# Tuning a nanobody against RNA 2',3'-cyclic phosphodiesterase

The target is a bacterial RNA 2',3'-cyclic phosphodiesterase.

Target sequence: MIRTFIALPIPDDIKKALGDAICSLRSTNSSVRWVRPDNIHLTLKFLGGINEDLVDPISMELDKVAAHYGELNLTLSGLGVFPGIHRPRVVWAGLEGDTGPLVKMASSVDAMCVKFGINPDKRPCSPHITLGRLKTPSMVDLGIHLGSKNYRAKEVVFYRSELLPQGARYTILHTSNLGHKGG

Starting nanobody, numbered sequentially rather than by an antibody scheme: QVQLVESGGGLVQAGDSLRLACAASGITLSFYDIGWFRQAPGKEREYIARIEAINGATYYADSVKGRYTISRDNAKNTAYLQMNSLKPEDTANYYCAATDPRDLDTGENEMDYWGQGTQVTVSS

Every structure and every change in binding described here is computed, not measured.

## Light contacts across the three CDR loops

The first candidate carries Y59A in CDR2, where the nanobody's Tyr59 only grazes the target's Arg3 and Gly49. In summary, the predicted effect on binding is about nil, so the starting design remains the parent sequence. Ala59 has no lasting contact. Elsewhere, the nanobody's Asp33 gains a salt bridge to target Arg3 and its Tyr113 settles against target Arg89, while its Asp105 loses a hydrogen bond to target Asn39. The aromatic ring seems to contribute little.

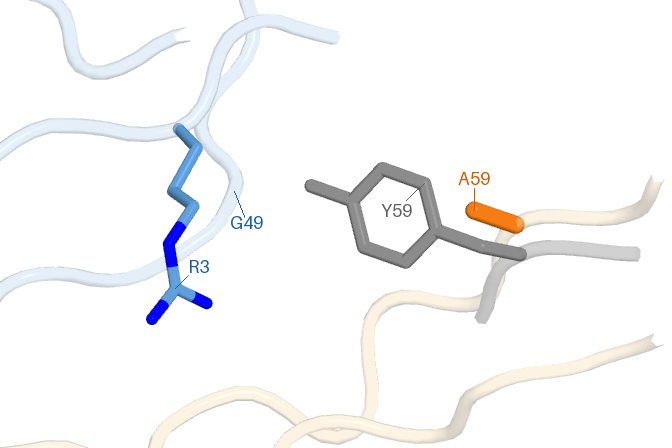
Y59A near the target's Arg3 and Gly49, with the old side chain in gray, the new one in orange and target residues in blue. These views use one predicted model apiece and draw its polar contacts as dashes; only those that persist from model to model count as bonds in the text.

N109D puts a negative charge in CDR3, where Asn109 lightly touches the target's Lys135. Predicted binding strength is lower than for the parent sequence, and the mutation is dropped. The model finds no reliable placement for this variant, so contacts cannot explain the loss. A nearby lysine is evidently no guarantee that an added acid will help.

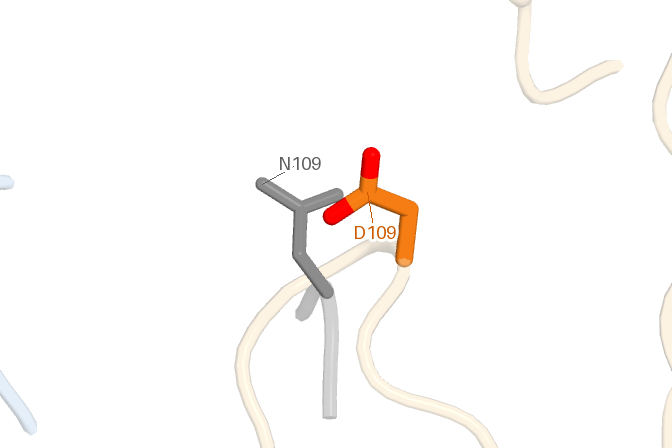
N109D, with no target residue close enough to be drawn.

In CDR1, D33G removes the side chain of the nanobody's Asp33, which brushes the target's Arg3. The modelled interaction suffers, and the parent sequence stays. Again there is no dependable pose to inspect. Losing an acid near an arginine could matter, as could the flexibility that glycine adds, but both are conjecture.

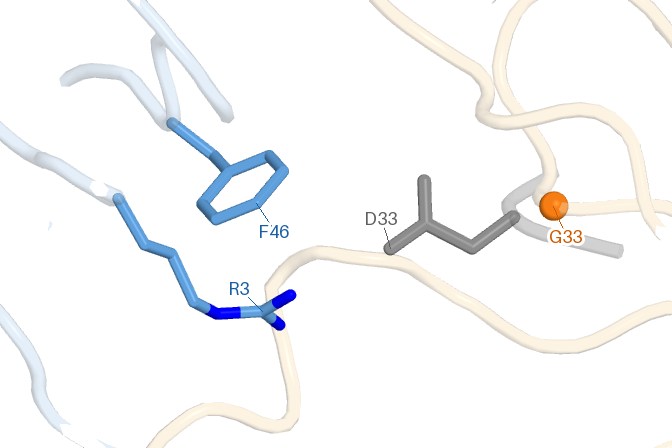
D33G shown with the target's Arg3 and Phe46.

## CDR3 beside the target's Phe46, Val35 and Arg33

The nanobody's Pro101 rests against Phe46, on a strand of the target. With P101A, affinity is expected to increase, and this candidate becomes the parent sequence. Ala101 makes only slight contact with Phe46, while the nanobody's Glu110 now lies against target Gln166. Removing the proline ring may relieve crowding or free the backbone, letting the rest of CDR3 settle better.

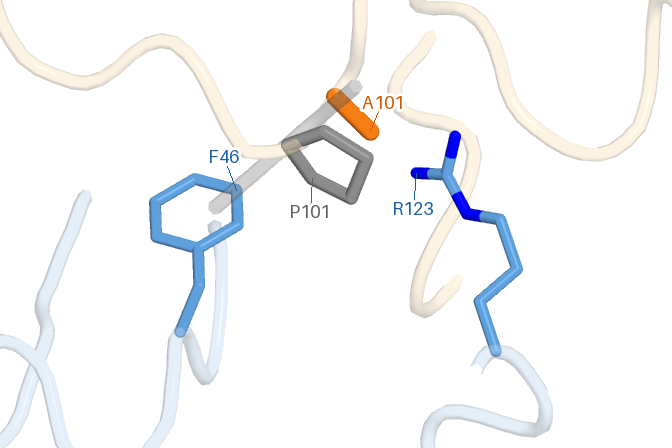
P101A shown with the target's Phe46 and Arg123.

D105L replaces an acid with a hydrophobic side chain. In the parent sequence, the nanobody's Asp105 leans on the target's Val35. With leucine there, predicted binding weakens, and aspartate is retained. Leu105 still meets Val35, and the nanobody's Glu108 gains contact with target Leu164. However, its Thr106 loses a hydrogen bond to target Arg33, and its Glu110 leaves Gln166. The surroundings are probably too polar for leucine: in the starting model, Asp105 pairs with the target's Arg33 and Asn39.

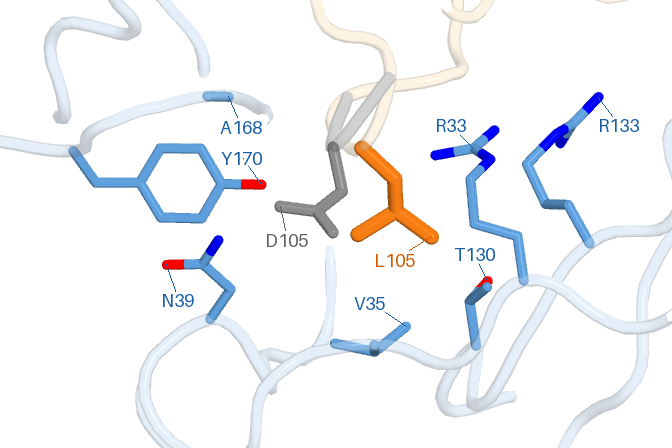
D105L among target residues including Arg33, Val35, Asn39, Arg133 and Tyr170.

Next door, T106A trims the nanobody's Thr106, which lies against the target's Arg33 and forms a hydrogen bond with it. The predicted direction of binding is upward, so T106A joins P101A in the parent sequence. Ala106 just skims the target's Arg33, Leu163 and Gly167, and the nanobody's Glu108 comes to rest on target Leu164. Threonine's branched shape may cost this part of the loop more than its hydrogen bond repays.

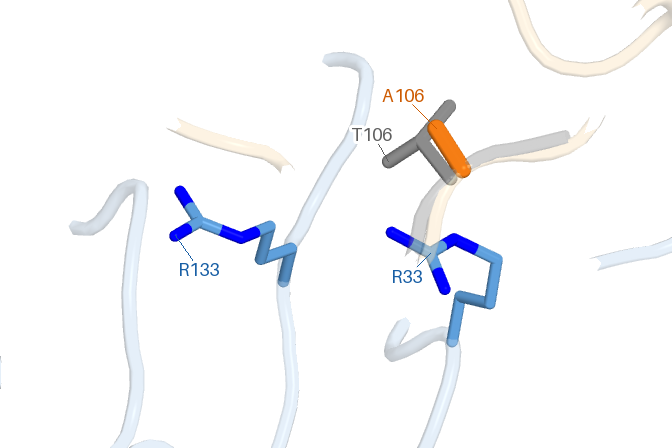
T106A shown with the target's Arg33 and Arg133.

## CDR2 and CDR3 along the target's strands

R50H alters CDR2, where the nanobody's Arg50 lies against the target's Leu163 and close to the like charge of its Arg3. Computed binding strength is far lower than for the parent sequence, which is kept. His50 hardly reaches Leu163, the nanobody's Glu52 loses its salt bridge to target Arg3, and its Glu110 comes away from target Gln166. Arginine's long side chain appears to be worth more than any repulsion it causes.

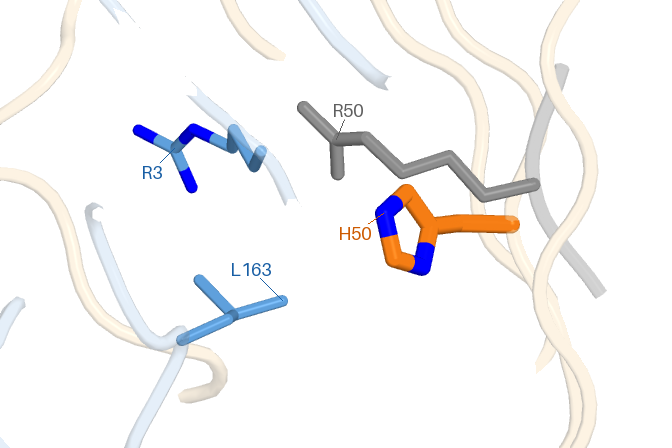
R50H shown with the target's Arg3 and Leu163.

A101V adds bulk back to CDR3, where Ala101 only just meets the target's Phe46. The interaction is predicted to suffer, so alanine stays. Val101 does press against Phe46, and the nanobody's Asp105 and Tyr113 gain contacts with target Tyr170 and Arg89, respectively. Its Leu104, though, loses a backbone hydrogen bond to target Arg3. Proline and valine both touch Phe46 more than alanine does and both fare worse, which suggests that this position is best left small.

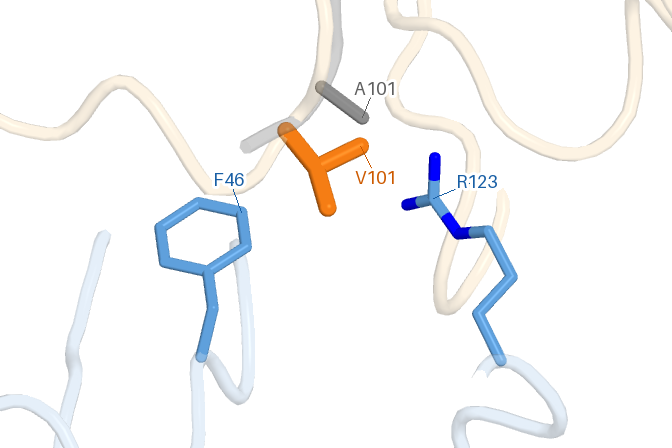
A101V shown with the target's Phe46 and Arg123.

R50G removes the Arg50 side chain altogether, along with its reach to the target's Leu163 and its charge near Arg3. In this case, affinity is expected to decrease sharply, and the candidate is set aside. Gly50 holds no stable contact. The nanobody's Tyr47 now meets Leu163 and its Glu108 meets target Pro165, but its Glu110 again loses Gln166. Both replacements give up the packing of position 50 on Leu163 and disturb CDR3, so Arg50 may support that loop as well as touch the target.

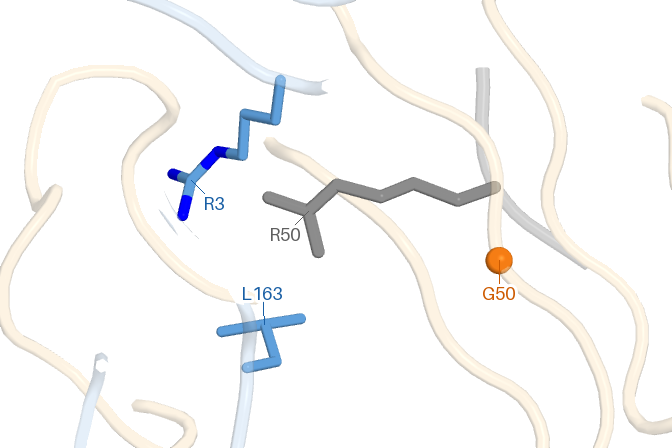
R50G shown with the target's Arg3 and Leu163.

Further along CDR2, the nanobody's Ala57 sits against the target's Gly49. With A57H, modelled binding weakens, and the parent sequence is unchanged. His57 contacts the target's Met1 and Gly49 and forms a hydrogen bond to the Gly49 backbone. Yet the nanobody's Asn55 loses its own bond to that backbone, its Glu52 loses the salt bridge to target Arg3, and its Arg102 loses a backbone hydrogen bond to target Arg133. The larger ring probably makes its contacts by displacing its neighbors.

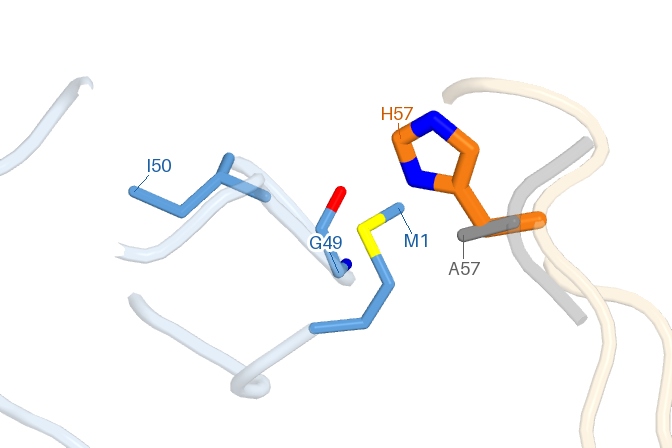
A57H shown with the target's Met1, Gly49 and Ile50.

## CDR1 and the target's Arg123

F31M swaps an aromatic ring for a flexible chain where the nanobody's Phe31 lies against Arg123, in a target loop. The net predicted effect on binding is close to none, and the mutation is not carried forward. Met31 touches Arg123 only faintly. The nanobody's Asp100 gains a salt bridge to target Arg133, while its Glu52 loses the one to target Arg3, and these changes may offset each other.

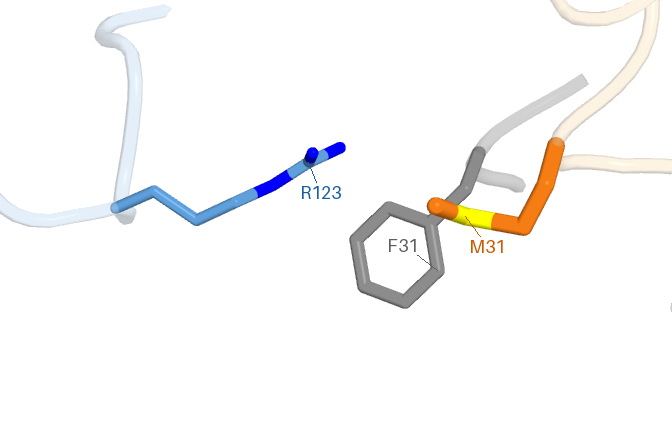
F31M beside the target's Arg123.

F31Y keeps the ring that meets the target's Arg123 and adds a hydroxyl. Predicted binding strength is about level with the parent sequence, so Phe31 stays. Tyr31 also merely brushes Arg123, and nothing else shifts. Since both replacements loosen this contact at no clear cost, it is probably peripheral.

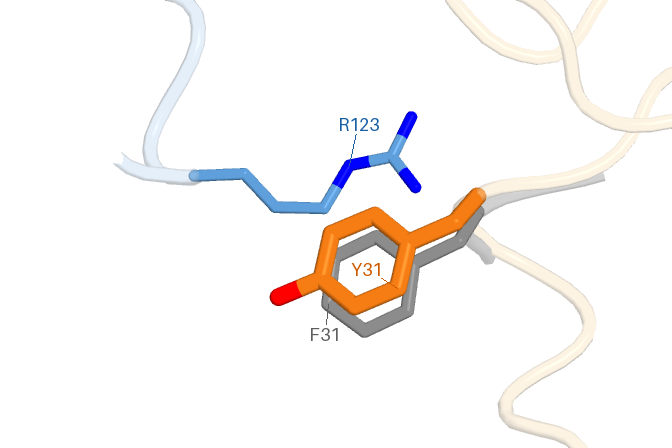
F31Y beside the target's Arg123.

## CDR3 among the target's loops

D105G strips away the side chain with which the nanobody's Asp105 meets the target's Val35. The computed interaction suffers, and the mutation is discarded. Gly105 forms a backbone hydrogen bond to target Arg33 but no longer rests on Val35. Leucine keeps that packing and also loses ground, so the likelier common cause is the missing carboxylate in a region lined with arginines.

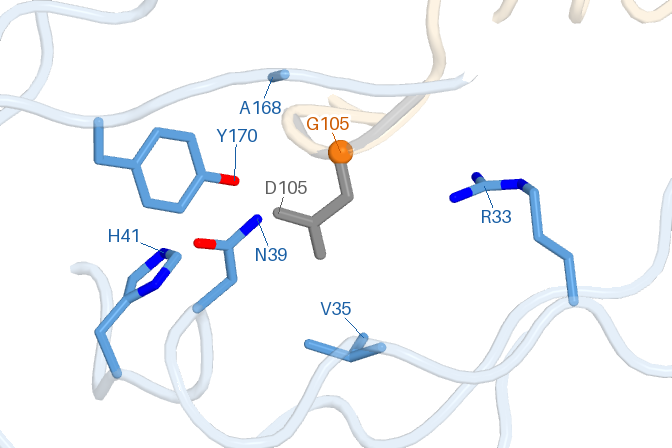
D105G among target residues including Arg33, Val35, Asn39, His41 and Tyr170.

E110D shortens an acid by one carbon. The nanobody's Glu110 lies against the target's Arg33 and Gln166, with a salt bridge to Arg33 and a backbone hydrogen bond to Lys135. After this mutation, affinity is expected to stay roughly put, and the parent sequence keeps glutamate. Asp110 retains only the packing on Arg33. The nanobody's Asp100 gains a salt bridge to target Arg133 and its Asp105 a backbone hydrogen bond to target Tyr170, while its Leu104 loses a backbone hydrogen bond to target Arg3. The loop seems able to trade one set of polar contacts for another.

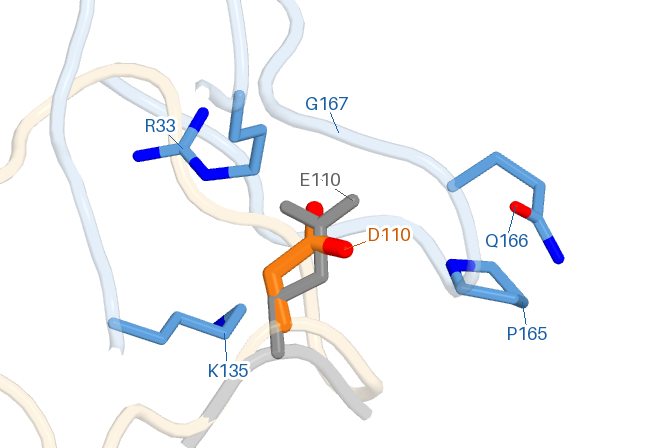
E110D shown with the target's Arg33, Lys135, Pro165, Gln166 and Gly167.

G107N adds a side chain where the nanobody's Gly107 skims the target's Leu164, Pro165, Gln166 and Gly167. With this mutation, predicted binding weakens greatly, and glycine is retained. Asn107 finds no lasting partner, and distant contacts change. The nanobody's Arg50, Ala57 and Asp105 come away from target Leu163, Gly49 and Val35, respectively. Its Phe31 now meets target Lys122, and its Ile54 meets Ile118 and Asn119. Such widespread change suggests that the whole nanobody shifts, perhaps because the loop needs glycine's small size or backbone freedom.

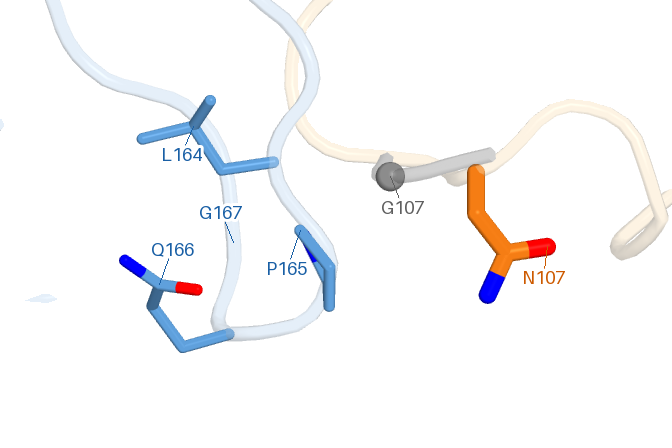
G107N beside the target's loop from Leu164 to Gly167.

A106S adds a hydroxyl to the nanobody's Ala106, which lightly touches the target's Arg33, Leu163 and Gly167. Binding is predicted to move upward, and this candidate becomes the parent sequence. Ser106 forms a hydrogen bond to target Lys135, which also gains a hydrogen bond from the nanobody's Thr99 and a salt bridge from its Asp103. Asp103 takes over from Leu104 in making a backbone hydrogen bond to target Arg3. Serine ranks above alanine, and alanine above threonine, so a hydroxyl seems to help here when it comes without a methyl branch.

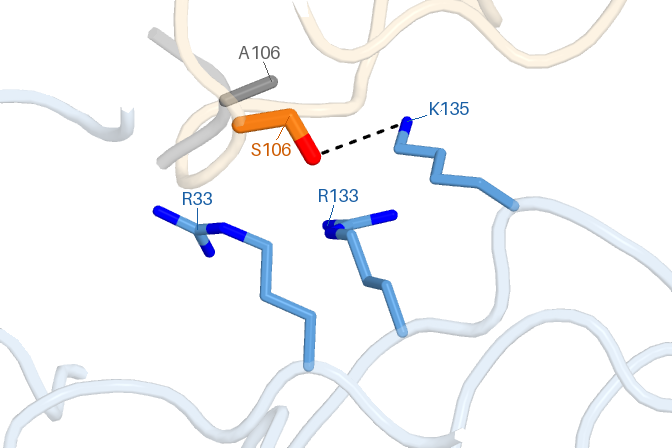
A106S shown with the target's Arg33, Arg133 and Lys135.

## The interface as a whole

The best design overall differs from the start by P101A and T106S, the latter reached by way of alanine. It is predicted to bind far better than the starting nanobody, and its interface is modelled with confidence.

Final sequence: QVQLVESGGGLVQAGDSLRLACAASGITLSFYDIGWFRQAPGKEREYIARIEAINGATYYADSVKGRYTISRDNAKNTAYLQMNSLKPEDTANYYCAATDARDLDSGENEMDYWGQGTQVTVSS

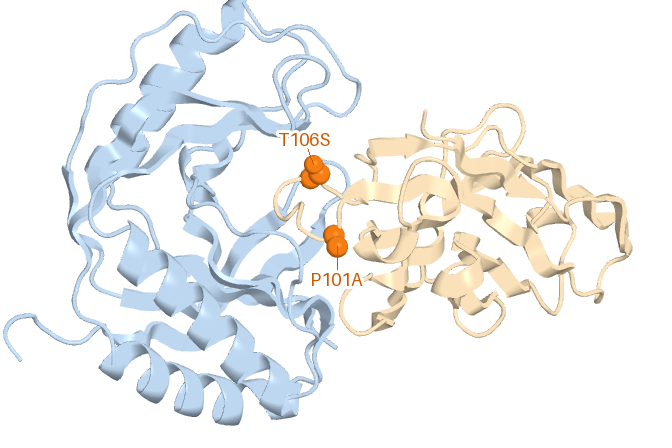
The final complex, with the target in pale blue, the nanobody in pale orange and the side chains that differ from the start as orange spheres.

The predictions favor an acidic CDR3 facing this target's basic residues. The nanobody's Asp100 pairs with target Arg123, Asp103 with Arg133 and Lys135, Asp105 with Arg133, Glu110 with Arg33, and Asp112 with Arg89 and Lys135. Among them, Leu104 supplies a hydrophobic anchor against the target's Phe5, His41, Thr43 and Phe46, although no candidate tests it. In CDR2, the long Arg50 side chain lies on target Leu163, while Glu52, Ile54, Asn55 and Ala57 cover the target strand from Phe46 to Gly49.

At the nanobody positions tested, the predictions favor alanine at 57 and 101, glycine at 107 and a small, unbranched hydroxyl side chain at 106, along with keeping Asp33, Arg50 and Asp105. Positions 31, 59 and 110 tolerate the replacements tried. The changes to avoid are shortening Arg50, giving Gly107 a side chain, removing the acid at 33 or 105, adding one at 109, and enlarging 57 or 101 for the sake of a closer local contact.